# Side-chain swaps on a minibinder against a Lactiplantibacillus bacteriocin immunity protein

The starting design is a 71-residue minibinder that lays two helices against a mostly helical face of its target, a bacteriocin immunity protein from Lactiplantibacillus. All structures and binding outcomes here come from a prediction model, not from experiment.

Target sequence: MDEEAEYFFQLIDQAYAENLENQPSGYKKCLLKAATDLCNGKSVIKVATDIYLTCQKDCIVPMGLPPKNRMLHGFIHDKLKSLSQKELRNLNIGHGLIATHFTFGPFL

Starting binder: QSTIERIIEFYGRTAAFLIGRLIENLRLFARAPPGSPEQEKTGTNIKIISKVIRRYFEAGIEEVEAEEAAQ

Co-folded model of the target and the binder:
Amino acid sequence: MDEEAEYFFQLIDQAYAENLENQPSGYKKCLLKAATDLCNGKSVIKVATDIYLTCQKDCIVPMGLPPKNRMLHGFIHDKLKSLSQKELRNLNIGHGLIATHFTFGPFL
Amino acid sequence: QSTIERIIEFYGRTAAFLIGRLIENLRLFARAPPGSPEQEKTGTNIKIISKVIRRYFEAGIEEVEAEEAAQ
Repeated sequence: MDEEAEYFFQLIDQAYAENLENQPSGYKKCLLKAATDLCNGKSVIKVATDIYLTCQKDCIVPMGLPPKNRMLHGFIHDKLKSLSQKELRNLNIGHGLIATHFTFGPFL
Repeated sequence: QSTIERIIEFYGRTAAFLIGRLIENLRLFARAPPGSPEQEKTGTNIKIISKVIRRYFEAGIEEVEAEEAAQ
């Protein structure tokens, strides 16, 4: 696991440890799966995309997110914001139907 | 198959997969030259994988307890 993946894992682990009782139960499972996928060698960008898409579908409004969760989502946003249009299309290829709506940042 | 048995099987299956990854890194750590970048990286992997395995056991226990409370 490279340094960026280790940092991302740390963000996910700290976010998972916060009180998430006010969020859908699937969110905590999403974070646990994300950590597992990193351990299995899935790329930071692909895992960040998985969290982003899951949250877009199922998340309660972020006003209720604790500090470590806000840090995690800040990292994810910055990571995905830096992607080119080609890179965004490649992520959709890796995610099938779930990923098809993420083609351009601003018109999502 | 009961709901509780499905929960235990799901979490146990994932933990078993992660244990395989853990064993692989333990073997590589033991074979790496002391103080090498390879040993440091596998040592970090061992710590990370161990934490995720613990989180899976905690999540599995929590889900079984929630199911028992619902019955």

Binder helix 2 supplies most of the interface. In the middle, its I48, I49 and V52 cover a largely nonpolar patch made of target M1, F9, A35, T36 and C39. Toward one end, binder K41 and T44 meet target M1 and E6. Toward the other, binder K51 and R55 form salt bridges with target D13, binder Y56 rests on target L32, and binder E63 pairs with target K29. Helix 1 runs alongside, bringing F17, L18 and R21 to target N40, T36 and C39, respectively.

Each variant is built on, and compared with, the best design so far, called the incumbent.

## The edges of the interface

With R21Y, the binder is less likely to bind than the starting design, by the model. Binder R21 reaches from helix 1 to hydrogen-bond with the backbone of target C39. The tyrosine variant cannot be placed on the target with confidence, so its contacts are unknown. Plausibly a rigid ring cannot reproduce the reach of a long, flexible donor.

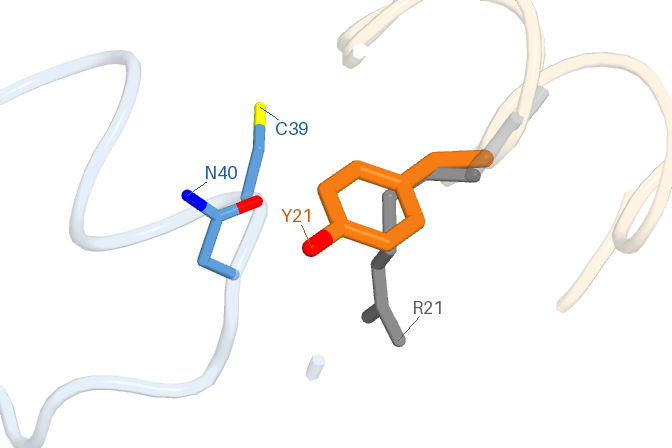
R21Y beside target C39 and N40, with the old side chain in gray, the new one in orange and target residues in blue. In every panel, a dashed line is a polar contact in that particular model; only those that persist from model to model count as bonds in the text.

A59Y, on helix 2, decreases predicted affinity. The alanine only grazes target Y16 and L32, whereas the tyrosine lies against target K28, K29 and L32 and hydrogen-bonds to the backbone of S25. Those added contacts do not explain the loss, though fitting a ring here may carry a cost of its own.

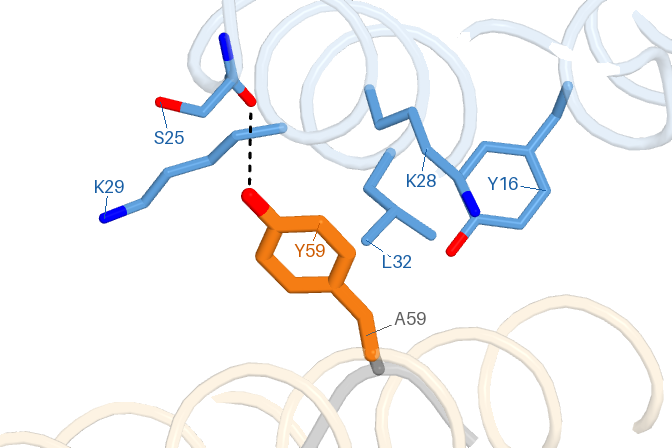
A59Y with target Y16, S25, K28, K29 and L32.

Predicted affinity also falls with A59W. In place of the alanine's light contact with target Y16 and L32, there is no reliable binding arrangement to inspect. Taken with the tyrosine result, this suggests that large aromatics suit the position poorly, and A59 stays.

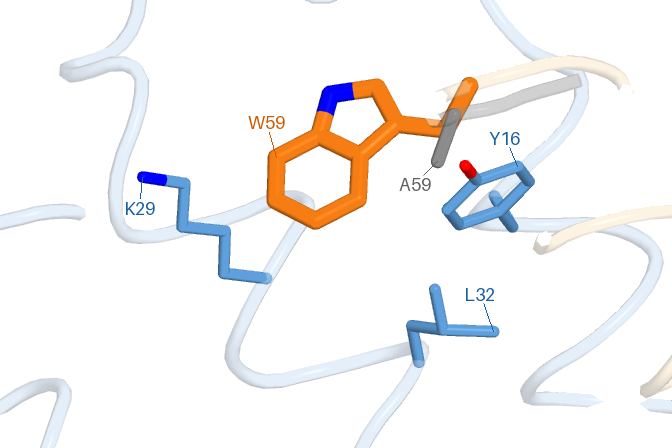
A59W near target Y16, K29 and L32.

## Helix 2 near the target's N-terminus

N45I leaves predicted affinity essentially unchanged. Both asparagine and isoleucine just skim target M1, so the extra hydrophobicity seems to find little to bury against. The swap is not carried forward.

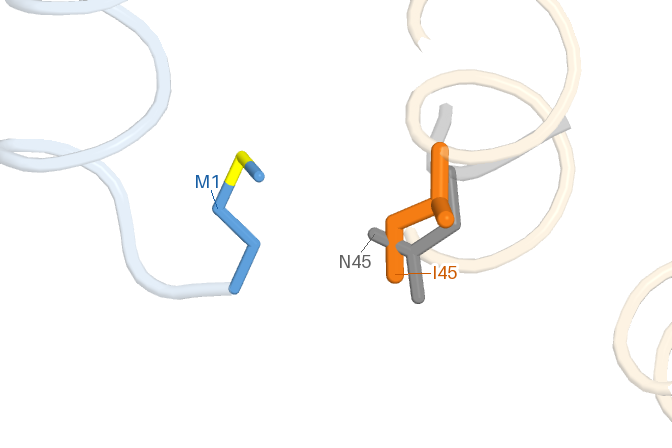
N45I next to target M1.

T44H makes binding less likely, by the model. The threonine sits against target E6, and the histidine variant yields no trustworthy placement. Histidine is bulkier and mostly uncharged at neutral pH, so it may take up room without offering the carboxylate much in return.

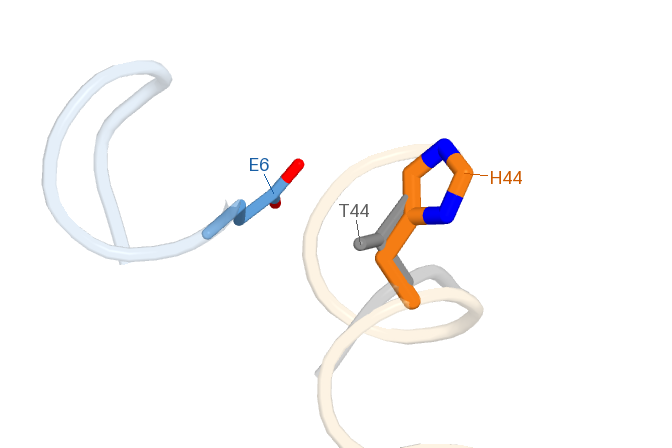
T44H alongside target E6.

T44R increases predicted affinity, and this variant becomes the incumbent. Arginine keeps the contact that threonine had with target E6 and adds a salt bridge to it. Elsewhere, binder F17 loses its contact with target N40, apparently an affordable loss. The likely lesson from the two swaps is that E6 favors a partner with both reach and a dependable positive charge.

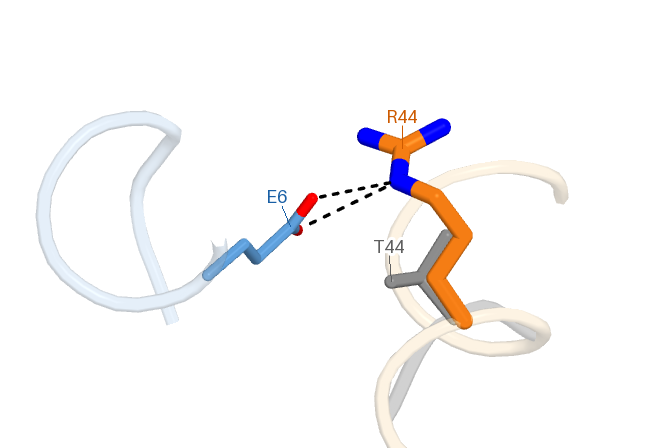
T44R alongside target E6.

On the new incumbent, K41L decreases predicted affinity sharply. Binder K41 lies against target M1, while the leucine hardly reaches it. The swap also removes a positive charge near the target's acidic N-terminal stretch, which includes D2 and E6. Either change could matter, and this variant cannot separate them.

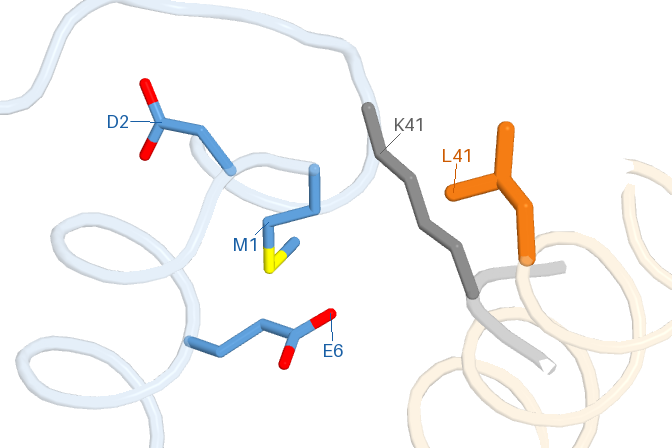
K41L with target M1, D2 and E6.

## Along the binding face of helix 2

The I48T variant is less likely to bind, according to the model. Threonine still touches target M1 and F9, as isoleucine does, but binder K41 loses contact with target M1 and binder V52 with target C39. A smaller, polar side chain probably fills this greasy patch less well and loosens the fit on either side.

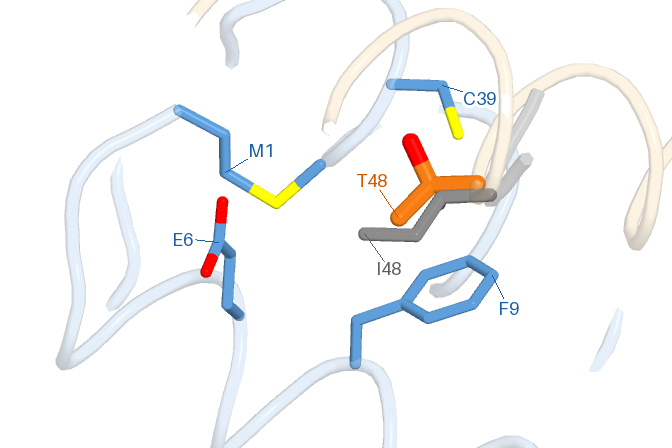
I48T among target M1, E6, F9 and C39.

R55N lowers predicted affinity. The arginine forms a salt bridge with target D13 and leans on target Y16, and asparagine retains only the Y16 contact. The short amide appears to give up an interaction without supplying a replacement.

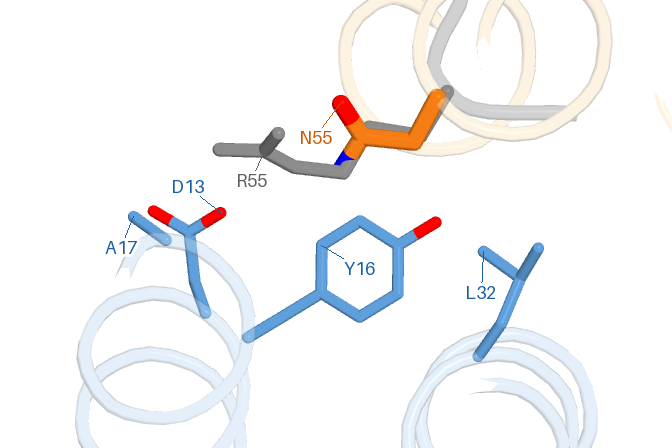
R55N facing target D13, Y16, A17 and L32.

With K41F, the model finds binding far less likely. Phenylalanine rests against target M1 just as lysine does, so the contacts alone do not account for the drop. Touching M1 is evidently not enough, which makes the lost charge a stronger suspect.

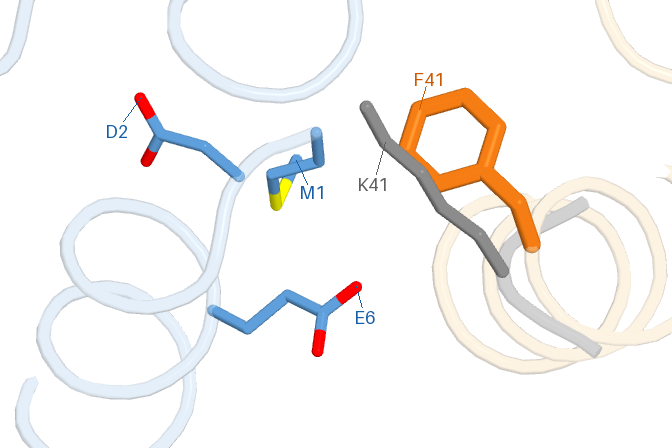
K41F near target M1, D2 and E6.

K41I likewise brings a large decrease in predicted affinity. The lysine's contact with target M1 dwindles to a graze. Binder F17 regains target N40 and binder E62 gains a salt bridge with target K28, but these do not rescue the variant. Since leucine, phenylalanine and isoleucine all fare badly despite their different shapes, a reasonable inference is that this position needs lysine's charge or polarity, even though no salt bridge is modelled for it.

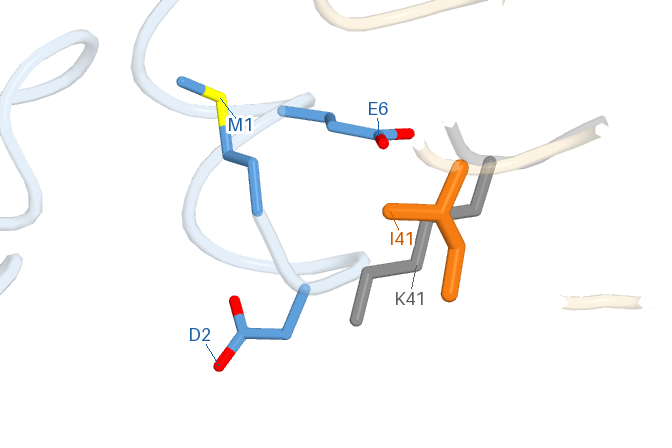
K41I beside target M1, D2 and E6.

## Around the target helix bearing L32, T36 and C39

R21H decreases predicted affinity relative to the incumbent, which still carries only T44R. Here the arginine hydrogen-bonds to the backbone of target C39 and lies against target N40. Histidine keeps the N40 contact, but its hydrogen bond goes to N40 in place of C39. As with tyrosine, a ring seems a poor substitute for arginine's length and charge at this end of the target helix.

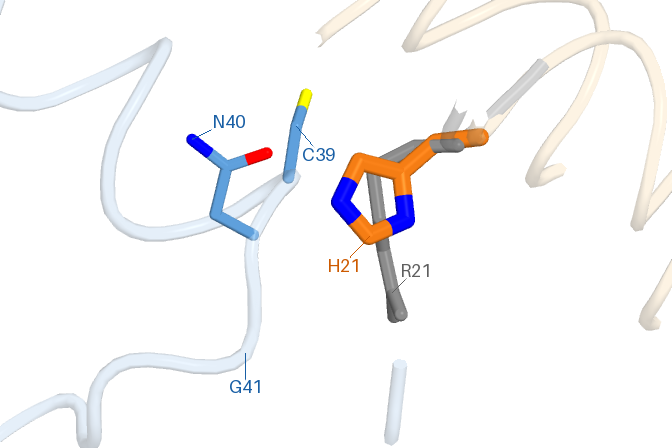
R21H with target C39, N40 and G41.

The Y56F variant is about as likely to bind as the incumbent, by the model. Either ring sits on target L32, which suggests that the tyrosine hydroxyl contributes little in this setting. The incumbent is retained.

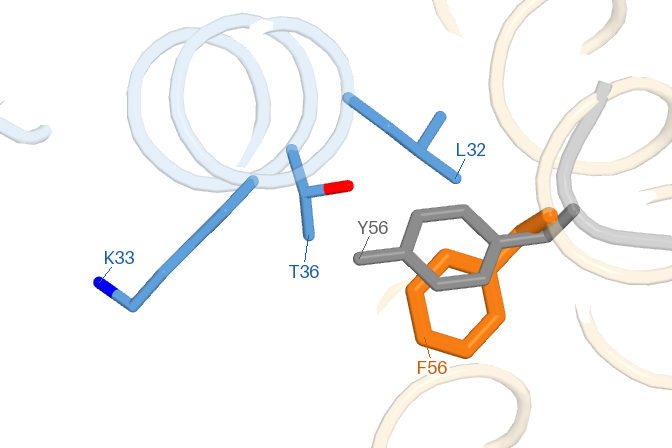
Y56F next to target L32, K33 and T36.

Predicted affinity increases with R55W, making T44R/R55W the incumbent. The arginine's salt bridge to target D13 is gone, but tryptophan keeps the Y16 contact and spreads across target F9, D13, L32 and A35. The broad indole thus spans both target helices, and burying that mostly nonpolar surface probably outweighs the lost ion pair. This also fits R55N, which gives up the same salt bridge and covers nothing new.

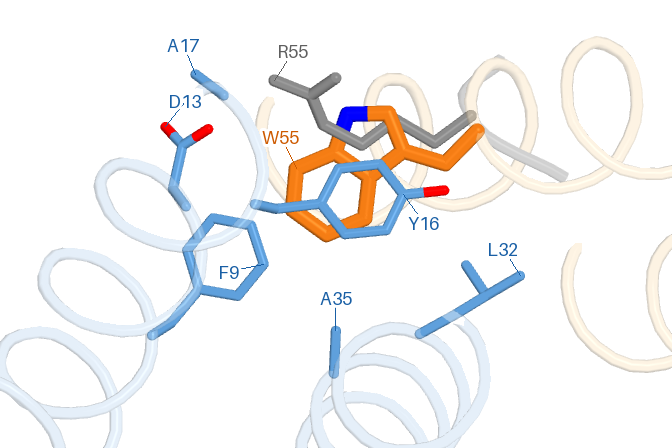
R55W among target F9, D13, Y16, A17, L32 and A35.

V52L, added to that pair, leaves the binder less likely to bind in the model. Valine contacts target F9, A35 and C39, and leucine keeps these while adding T36. Its neighbors shift, however. Binder L18 loses target T36, binder I49 loses target C39, and binder R21 trades its packing against target N40 for a hydrogen bond. Meanwhile, binder I48 picks up target C39 and binder Y56 picks up target T36. The reshuffling suggests that the center is already snug, so that even one more carbon disturbs it. V52 stays.

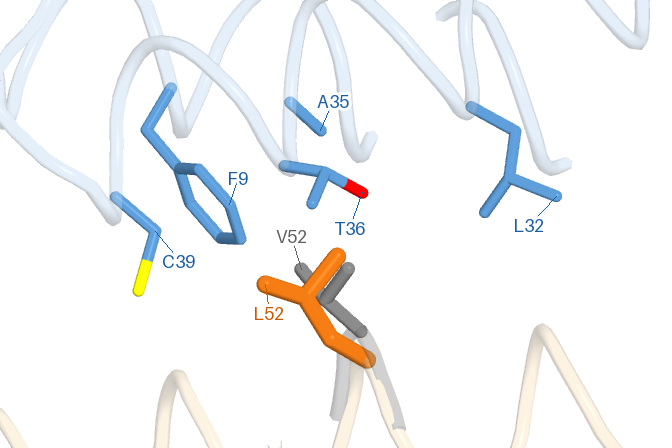
V52L with target F9, L32, A35, T36 and C39.

Y56V produces a large increase in predicted affinity and is kept. In the incumbent, the tyrosine lies on target L32 and hydrogen-bonds to target T36. Valine only brushes those residues, while binder L18 gains a contact with target C39. The local contacts do not explain so large a gain. One possibility is that removing the ring lets the helices settle better around W55. That would be compatible with the neutral result for Y56F, which keeps the ring, although that variant has arginine at position 55.

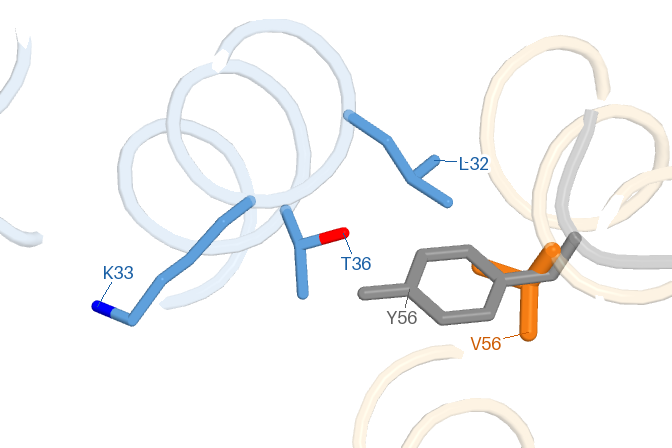
Y56V beside target L32, K33 and T36.

## The interface as a whole

The best design overall is T44R/R55W/Y56V, which the model rates far more likely to bind than the start, with a confidently predicted interface.

Final binder: QSTIERIIEFYGRTAAFLIGRLIENLRLFARAPPGSPEQEKTGRNIKIISKVIRWVFEAGIEEVEAEEAAQ

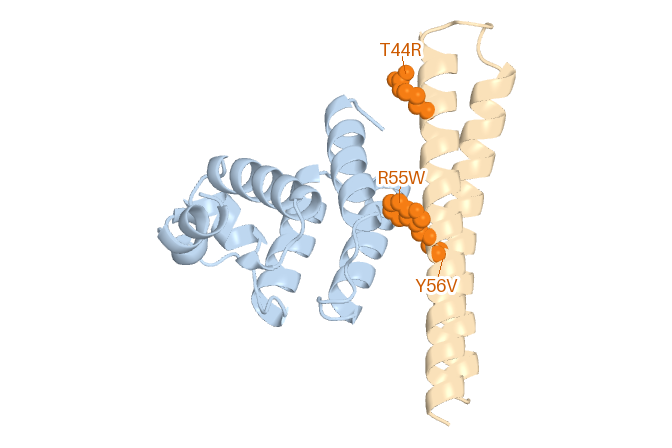
The whole final complex, with the target in pale blue, the binder in pale orange and the T44R/R55W/Y56V side chains as orange spheres.

For this target, the predictions favor a closely fitted hydrophobic center. Binder I48, I49 and V52 cover the region around target F9 and C39, with L18 joining from helix 1. Position 48 prefers isoleucine to the smaller, polar threonine, and position 52 prefers valine to the larger leucine. Aromatic bulk pays at position 55, where tryptophan spans target F9, Y16, L32 and A35. Beside that tryptophan, a compact valine is favored at position 56, and in the starting design alanine does better at position 59 than either large ring tried.

Around that center, the predictions favor complementary charges: binder R44 with target E6, binder K51 with target D13, and binder E63 with target K29. Only the first of these is tested by a swap, and the others rest on modelled contacts. Arginine is preferred at binder position 21, near target C39 and N40, and lysine at position 41, even though K41 is not among the final design's main contacts. The changes to avoid are rings at positions 21 and 59, histidine at 44, a short amide at 55 and, above all, a hydrophobic replacement for K41.